# An antibody fragment against an iron-sulfur cluster assembly accessory protein

The surface this antibody covers on its target, an iron-sulfur cluster assembly accessory protein, combines exposed strands, a glycine-rich loop and a short helix. Hydrophobic side chains lie there beside acidic ones.

Target sequence: MSIKVTDNAFKRVDELIKLESNPSLVLRVVVDGGGCSGFVYNYALVSSNDITKDDCIIEKDNIKVVIDEISQQLMVDCIIDFIEELGSSYFEIRNPLAKNKCGCGNSFSV

Starting antibody variable domains: VH: QVQLVQSGAEVKKPGASVKVSCKASGYTFTFYMMHWVRQAPGQGLEWMGYIYAYIDITKYNEKFKGKATMTSDTSASTAYMELSSLRSDDTAVYYCARPKHNLRAGLYWGQGTTVTVSS VL: DIVMTQSPSTLSASVGDRVTITCKASQSIRYPPAWYQQKPGKAPKLLISDASTLESGVPSRFSGSGSGTEFTLTISSLQPDDFATYFCQQLHNYVLTFGQGTKLEIK

Predicted complex (target, then binder):
Amino acid sequence: MSIKVTDNAFKRVDELIKLESNPSLVLRVVVDGGGCSGFVYNYALVSSNDITKDDCIIEKDNIKVVIDEISQQLMVDCIIDFIEELGSSYFEIRNPLAKNKCGCGNSFSV
Amino acid sequence: QVQLVQSGAEVKKPGASVKVSCKASGYTFTFYMMHWVRQAPGQGLEWMGYIYAYIDITKYNEKFKGKATMTSDTSASTAYMELSSLRSDDTAVYYCARPKHNLRAGLYWGQGTTVTVSS
Amino acid sequence: DIVMTQSPSTLSASVGDRVTITCKASQSIRYPPAWYQQKPGKAPKLLISDASTLESGVPSRFSGSGSGTEFTLTISSLQPDDFATYFCQQLHNYVLTFGQGTKLEIK
Repeated sequence: MSIKVTDNAFKRVDELIKLESNPSLVLRVVVDGGGCSGFVYNYALVSSNDITKDDCIIEKDNIKVVIDEISQQLMVDCIIDFIEELGSSYFEIRNPLAKNKCGCGNSFSV
Repeated sequence: QVQLVQSGAEVKKPGASVKVSCKASGYTFTFYMMHWVRQAPGQGLEWMGYIYAYIDITKYNEKFKGKATMTSDTSASTAYMELSSLRSDDTAVYYCARPKHNLRAGLYWGQGTTVTVSS
Repeated sequence: DIVMTQSPSTLSASVGDRVTITCKASQSIRYPPAWYQQKPGKAPKLLISDASTLESGVPSRFSGSGSGTEFTLTISSLQPDDFATYFCQQLHNYVLTFGQGTKLEIK
């Protein structure tokens, strides 16, 4: 699998699952069109029942990150990370195929 | 402004084929899927499938596998849908539609192409 | 597959009336639906996205609401231009499903 998830990202997913008090949750990452100049990345905690046979599952210590078939092809060689800075924290995707540097398109939902 | 301009109406005999075009403008063609939707006379809207040119993927509603073939020409920002072995019940208006967002509900529509199949 | 069921199938109303059209999903949907208006011989026109977000240029008398499995389109004071057929639409794993439509007729 060419898509990687950092330890920081897994740690953050684990924290979010614990805050929801629902150990069956997984992080779904989706690449969507429709940003101001390209692709938009969306992050959502979803039930493990949402996983389909075409999903890519990246797992560490029973924490799962799932990526649908189409998003997989847009995320080849990407690294999913979690960044903490002064005043902000967010998931970040380093994507060598993405040509946009637009700051729009990071969203999180449960 | 997003615009989808489809080719003109077609009258065909049973057994023929037809290729409908959908020329897109006002956005980067490859970043968005192009859906195809049909509407038989007096009927509702029925999803046929999509093409996603960026990664060269097509997906068909099972009902239309073998009937419809979706292609695109990215240099011309044009999507195509070909219907083969036409029958009278293929008579419908065929729409191309671009999602507002690939992941979410909401479409911008072409004007539609009427295909009439009669002997 | 998710089925979208609209009610009523036909609605007769007068100019000035408040009308409500309901769309019910067969199971809970992750992303909120869209609503379209279609006039005879014309393509569907997007009115509302994300259950409640009014598309640019759509009159404010149109509104949408709902969550889970039940969603509504409301026209607060019906105008002559509003007599048309209305569709809801959902998306799941890039597959689209439409409600069967509601024809809004002049009484």

Numbering runs sequentially along each chain, and antibody residues are marked heavy-chain or light-chain. At the start, the heavy-chain loop CDR-H2 covers target Ile70 and Leu74 on the helix, CDR-H1 lies along the glycine-rich loop, and CDR-H3 meets target Asp32. Light-chain Tyr94, in CDR-L3, reaches target Asp68 and Ile70.

All structures and binding effects here are computed estimates, which experiments would have to confirm. Each mutant is made from, and compared with, the best design so far, called the incumbent.

## 1. Light-chain Tyr94Met

Light-chain Tyr94Met comes out behind in the prediction. The tyrosine hydrogen-bonds to target Asp68 and rests against Ile70, whereas the mutant cannot be placed reliably. Methionine lacks both ring and hydroxyl, and either might matter.

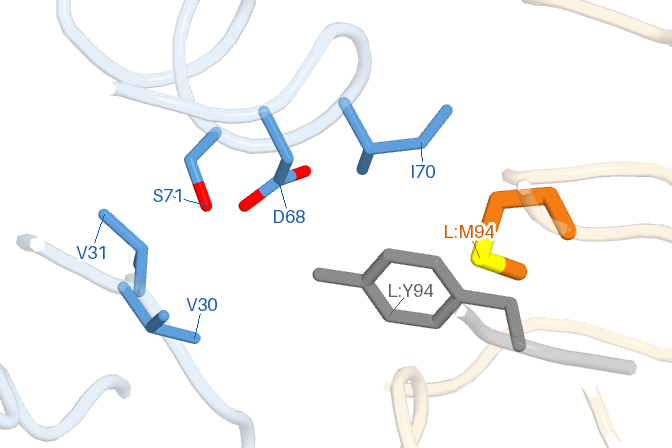
Light-chain Tyr94Met, with the old side chain gray, the new one orange, and target residues including Asp68 and Ile70 blue. Here and below, any dashes link polar atoms that lie close in one sampled model; the text counts only contacts that most of the models share.

## 2. Light-chain Arg30Ser and Tyr94Phe

Pairing light-chain Arg30Ser with Tyr94Phe gives a predicted loss. The pose is again uncertain. The arginine, in CDR-L1, has no consistent contact in the incumbent, so suspicion falls on the missing hydroxyl that bonded to target Asp68, though neither swap is isolated.

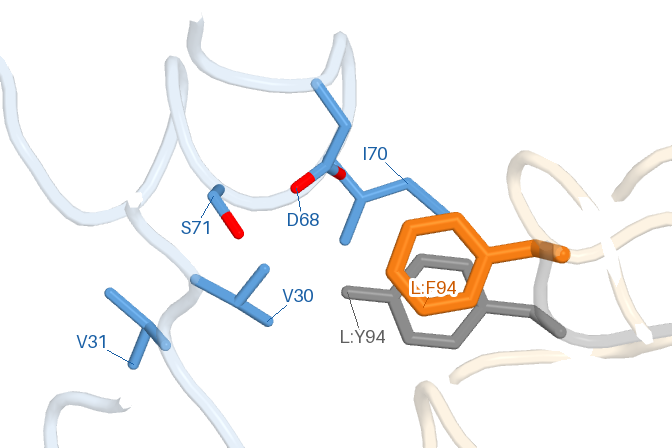
Light-chain Tyr94Phe near target Asp68 and Ile70.

## 3. Heavy-chain His101Trp and light-chain Arg30Tyr

Heavy-chain His101Trp with light-chain Arg30Tyr comes out level, and neither is kept. Histidine only grazes target Asp32, Gly33 and Gly34, while tryptophan lies against them and Val40. The new tyrosine reaches target Val46, but heavy-chain Leu103 loses its packing against target Asp32. Added contact need not improve a design.

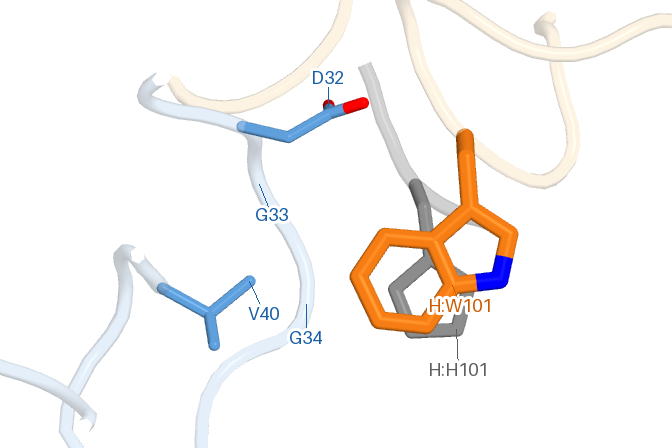
Heavy-chain His101Trp beside target Asp32, Gly33, Gly34 and Val40.

## 4. Heavy-chain Tyr54Ile

Heavy-chain Tyr54Ile leaves the prediction about unchanged, so tyrosine stays. Isoleucine keeps contact with target Phe39 and trades Leu74 for Val110, suggesting that this CDR-H2 position accepts different hydrophobic shapes.

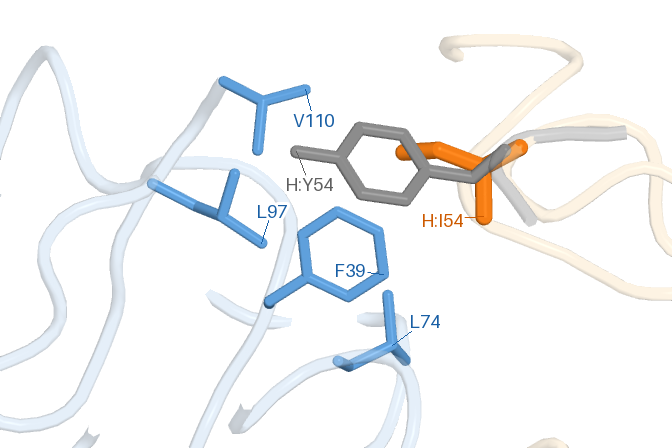
Heavy-chain Tyr54Ile with target Phe39, Leu74 and Val110.

## 5. Heavy-chain Phe31Tyr and Tyr52Phe

Together, heavy-chain Phe31Tyr and Tyr52Phe bring a predicted gain and form the new incumbent. Tyr31 keeps the old contacts with target Gly38 and Phe39. Heavy-chain Phe52 adds target Phe39 to Ile70 and Leu74, while heavy-chain Leu103 stops pressing against target Asp32. A ring without a hydroxyl may suit the hydrophobic patch, but either swap could be responsible.

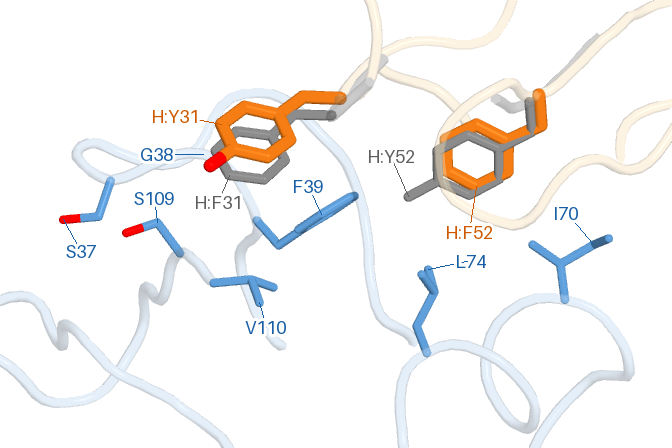
Heavy-chain Phe31Tyr and Tyr52Phe with target Gly38, Phe39, Ile70 and Leu74.

## 6. Heavy-chain Ile57Leu

The prediction for heavy-chain Ile57Leu is a tie, and the incumbent stands. Both isomers touch target Ile70, as their similar chemistry would suggest. A new contact between light-chain Arg30 and target Val46 brings no evident benefit.

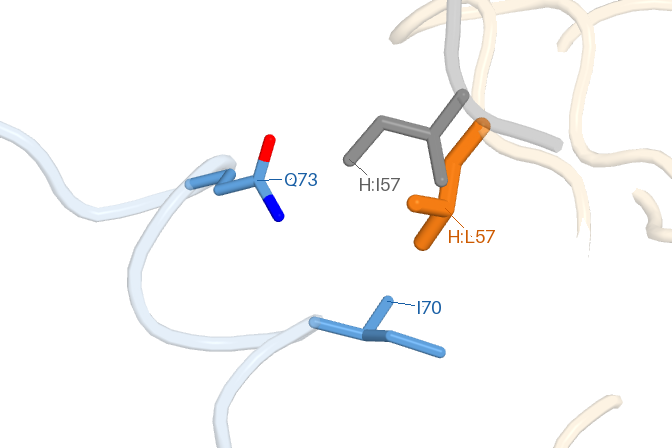
Heavy-chain Ile57Leu near target Ile70 and Gln73.

## 7. Heavy-chain Met33Phe, light-chain Arg30Lys and Tyr94Leu

Heavy-chain Met33Phe with light-chain Arg30Lys and Tyr94Leu comes out far behind in the prediction. No dependable pose emerges. In the incumbent, the methionine touches target Ile70, the arginine forms a salt bridge with target Asp50, and the tyrosine bonds to target Asp68. Leucine cannot make that bond and phenylalanine may crowd the helix, but their effects cannot be separated.

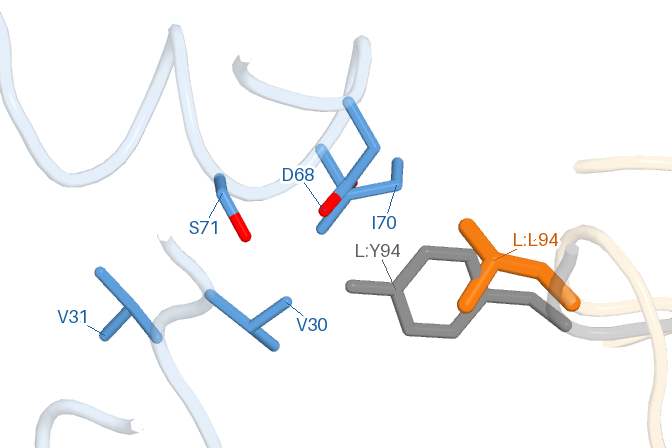
Light-chain Tyr94Leu laid onto the earlier design's pose, near target Asp68 and Ile70.

## 8. Heavy-chain Tyr31Phe, Ile57Thr and Asn102Tyr

The mutant with heavy-chain Tyr31Phe, Ile57Thr and Asn102Tyr comes out ahead in the prediction, and all three carry forward. In CDR-H3, Tyr102 keeps asparagine's backbone hydrogen bond to target Asp32 and adds packing against Val31, Asp32, Gly33 and Leu74. The threonine exchanges contact with target Ile70 for a hydrogen bond to Gln73, and the restored phenylalanine meets target Ser37.

Neighbours adjust too: heavy-chain Ile55 gains target Leu74, while heavy-chain Met33 leaves target Ile70. A ring spanning strand and helix is a plausible benefit, although this mutant does not isolate it.

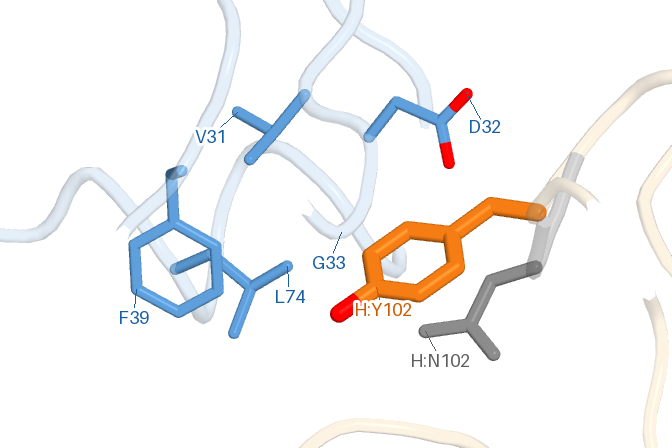
Heavy-chain Asn102Tyr among target Val31, Asp32, Gly33 and Leu74.

## 9. Heavy-chain Tyr102Thr

Heavy-chain Tyr102Thr is a predicted loss. Threonine retains the backbone bond to target Asp32 and adds another hydrogen bond there, but gives up Val31, Gly33 and Leu74. Heavy-chain Thr57 also loses its bond to target Gln73. The ring's reach appears more valuable than the extra polar contact.

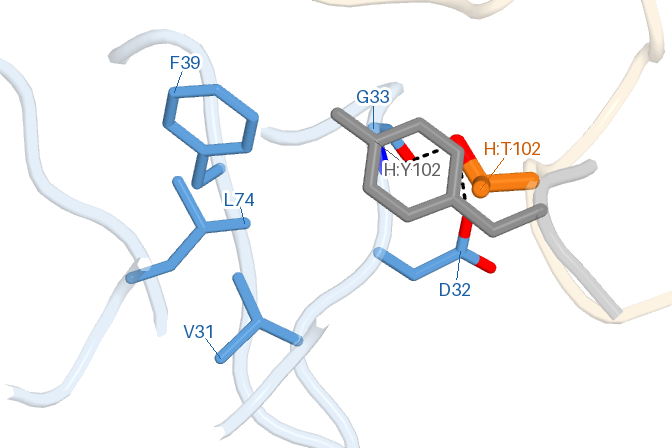
Heavy-chain Tyr102Thr with target Val31, Asp32 and Leu74.

## 10. Heavy-chain Phe31Ile and Ile55His, light-chain Asn93Ile

A large predicted loss follows heavy-chain Phe31Ile and Ile55His with light-chain Asn93Ile. The complex cannot be modelled with confidence. Beforehand, the phenylalanine touches target Ser37, the asparagine skims target Thr52, and heavy-chain Ile55 nestles against target Ile70, Gln73 and Leu74. Polar histidine may fit that largely hydrophobic spot poorly, though the other swaps could contribute.

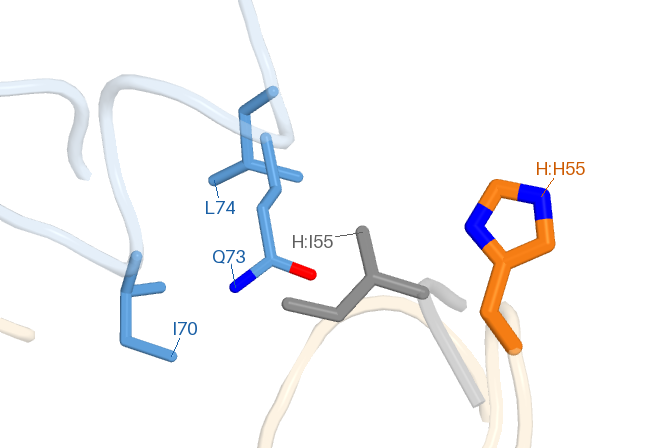
Heavy-chain Ile55His laid onto the earlier design's pose, beside target Ile70, Gln73 and Leu74.

## 11. Heavy-chain Tyr102Pro

With heavy-chain Tyr102Pro, the design falls behind in the prediction. Proline only brushes target Asp32 and Gly33. The tyrosine's broad packing disappears, as does the backbone hydrogen bond, perhaps because proline has no amide hydrogen and constrains the loop.

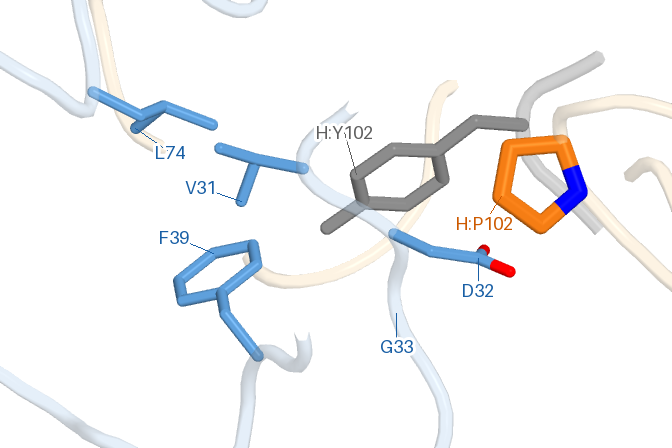
Heavy-chain Tyr102Pro with target Asp32, Gly33 and Leu74.

## 12. Light-chain Arg30Asp

Light-chain Arg30Asp produces a predicted loss. Arginine sits near the like-charged target Arg28, but aspartate meets its own like charge in target Asp50, despite new contacts with Val46 and Ser47. The pose shifts, and heavy-chain Tyr102 loses target Val31 and Gly33. Reversing the charge seems to relocate the repulsion and disturb distant contacts.

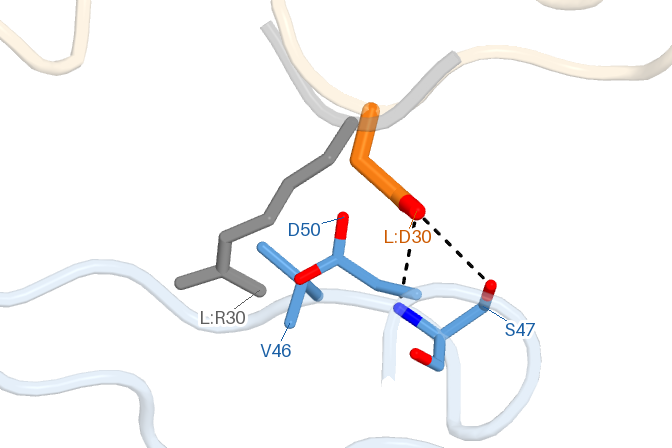
Light-chain Arg30Asp near target Val46, Ser47 and Asp50, with the old binder laid onto the new pose.

## 13. Heavy-chain Ile55Val and Leu103Ile

Heavy-chain Ile55Val and Leu103Ile finish about even with the incumbent and are not kept. The shorter valine loses target Ile70 but holds Gln73 and Leu74. The new isoleucine keeps target Val30 and adds Asp32 and Asn42. These changes may offset each other, or each may matter little.

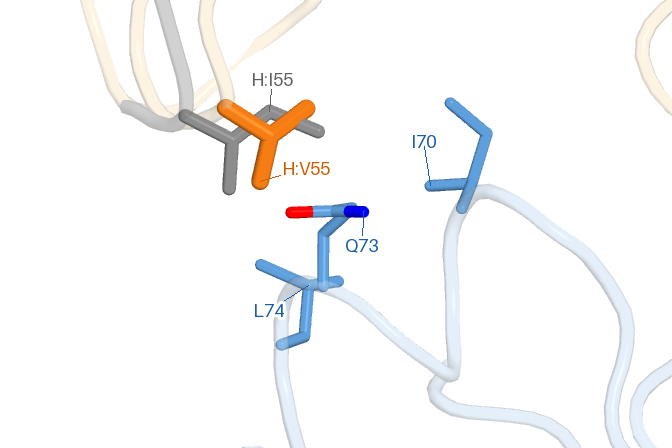
Heavy-chain Ile55Val beside target Ile70, Gln73 and Leu74.

## 14. Light-chain Arg30Tyr and Tyr94Trp

Light-chain Arg30Tyr plus Tyr94Trp comes out behind in the prediction. Tryptophan preserves the hydrogen bond to target Asp68 and adds Val30, while the new tyrosine reaches target Leu45 and Val46. However, the antibody shifts, separating heavy-chain Thr57 from target Gln73 and heavy-chain Tyr102 from target Leu74. Accommodating the new rings may cost more than their contacts return.

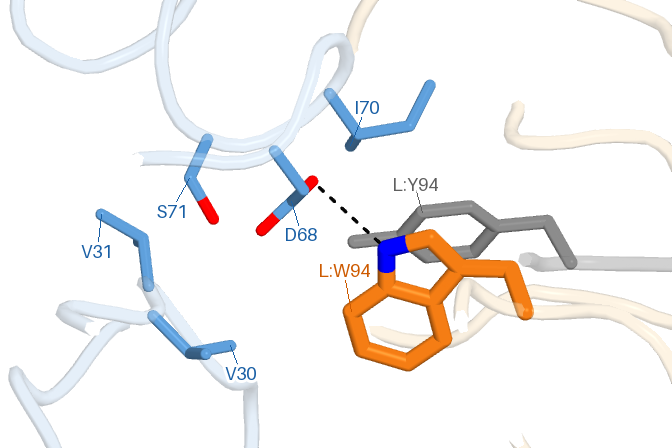
Light-chain Tyr94Trp with target Val30, Asp68 and Ile70.

## 15. Heavy-chain Phe31Trp and His101Arg, light-chain Arg30Lys

Combining heavy-chain Phe31Trp and His101Arg with light-chain Arg30Lys yields a predicted loss. Tryptophan adds target Gly38 to Ser37, and arginine replaces histidine's hydrogen bond to target Asp32 with a salt bridge. Lysine pairs with target Asp50 while remaining near Arg28. These mostly favorable-looking contacts do not explain the result.

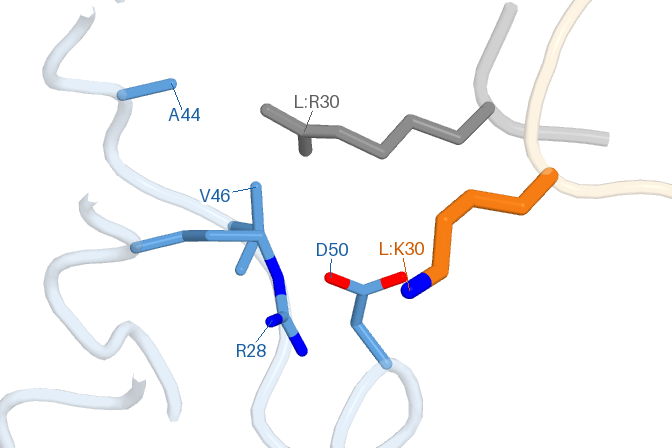
Light-chain Arg30Lys near target Arg28 and Asp50.

## 16. Heavy-chain Tyr32Thr and Tyr102Thr, light-chain Arg30Asn

Heavy-chain Tyr32Thr and Tyr102Thr with light-chain Arg30Asn trail the incumbent in the prediction. Heavy-chain Thr32 scarcely reaches target Gly33, where tyrosine rested. Heavy-chain Thr102 hydrogen-bonds to target Asp32 and Gly33 but loses Val31 and Leu74, and the asparagine bonds to target Asp50. As in mutant 9, new hydrogen bonds seem unable to replace aromatic packing.

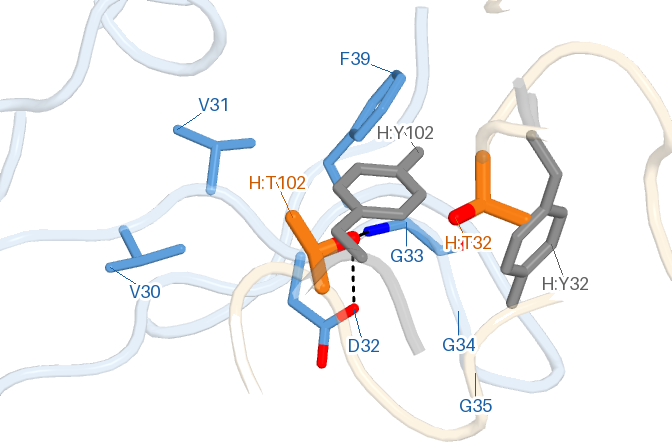
Heavy-chain Tyr102Thr and Tyr32Thr along target Val31, Asp32, Gly33 and Gly34.

## 17. Heavy-chain Leu103Asp

Heavy-chain Leu103Asp comes out ahead in the prediction and becomes the incumbent. Leucine rests against target Val30, whereas aspartate hardly reaches it and finds no new partner. The gain belongs to this swap, but the contacts leave it unexplained.

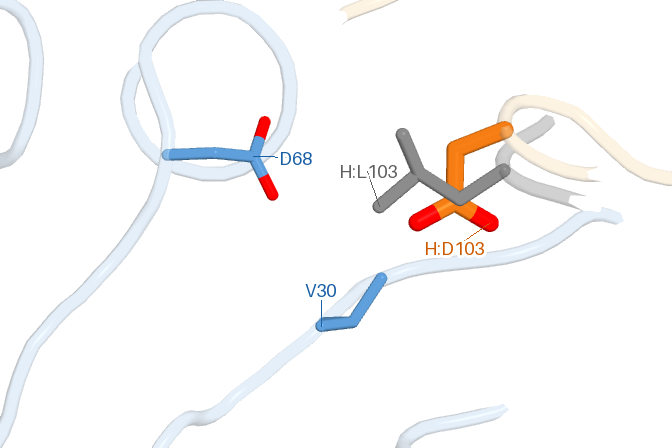
Heavy-chain Leu103Asp with target Val30 and Asp68.

## The final design

Mutant 17 is the best overall, far ahead of the start in the prediction. It carries heavy-chain Tyr52Phe, Ile57Thr, Asn102Tyr and Leu103Asp, with the light chain unchanged.

Final sequence: VH: QVQLVQSGAEVKKPGASVKVSCKASGYTFTFYMMHWVRQAPGQGLEWMGYIFAYIDTTKYNEKFKGKATMTSDTSASTAYMELSSLRSDDTAVYYCARPKHYDRAGLYWGQGTTVTVSS VL: DIVMTQSPSTLSASVGDRVTITCKASQSIRYPPAWYQQKPGKAPKLLISDASTLESGVPSRFSGSGSGTEFTLTISSLQPDDFATYFCQQLHNYVLTFGQGTKLEIK

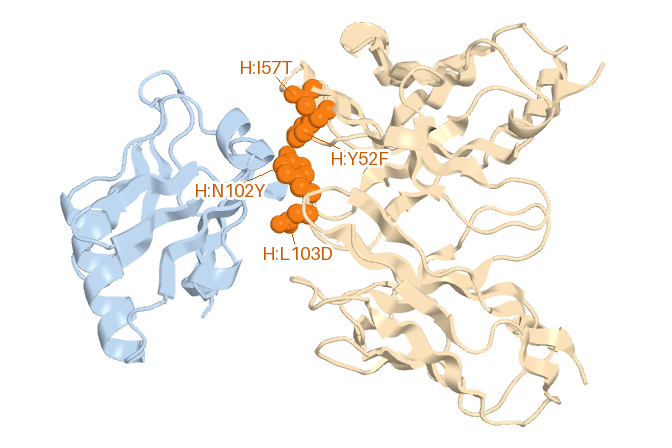
The final complex, with the target pale blue, the binder pale orange, and side chains that differ from the start as orange spheres.

## What this target wants

The predictions favor hydrophobic cover over target Ile70, Leu74 and Phe39, supplied by heavy-chain Tyr50, Phe52, Tyr54 and Ile55. Isoleucine is tolerated at heavy-chain 54, and heavy-chain Thr57 offers a hydroxyl to target Gln73. The rings of heavy-chain Phe31 and Tyr32 lie against target glycines.

Two tyrosines have the clearest support. Heavy-chain Tyr102 spans the target's Asp32 strand and Leu74, and light-chain Tyr94 combines a hydrogen bond to target Asp68 with packing against Ile70. Aspartate is also favored over leucine at heavy-chain 103, for unclear reasons.

The predictions argue against replacing either tyrosine or putting a negative charge at light-chain 30, near target Asp50. More tentatively, they discourage a polar residue at heavy-chain 55 or extra bulk at heavy-chain 33. They favor preserving the existing aromatic packing over adding hydrogen bonds at its expense.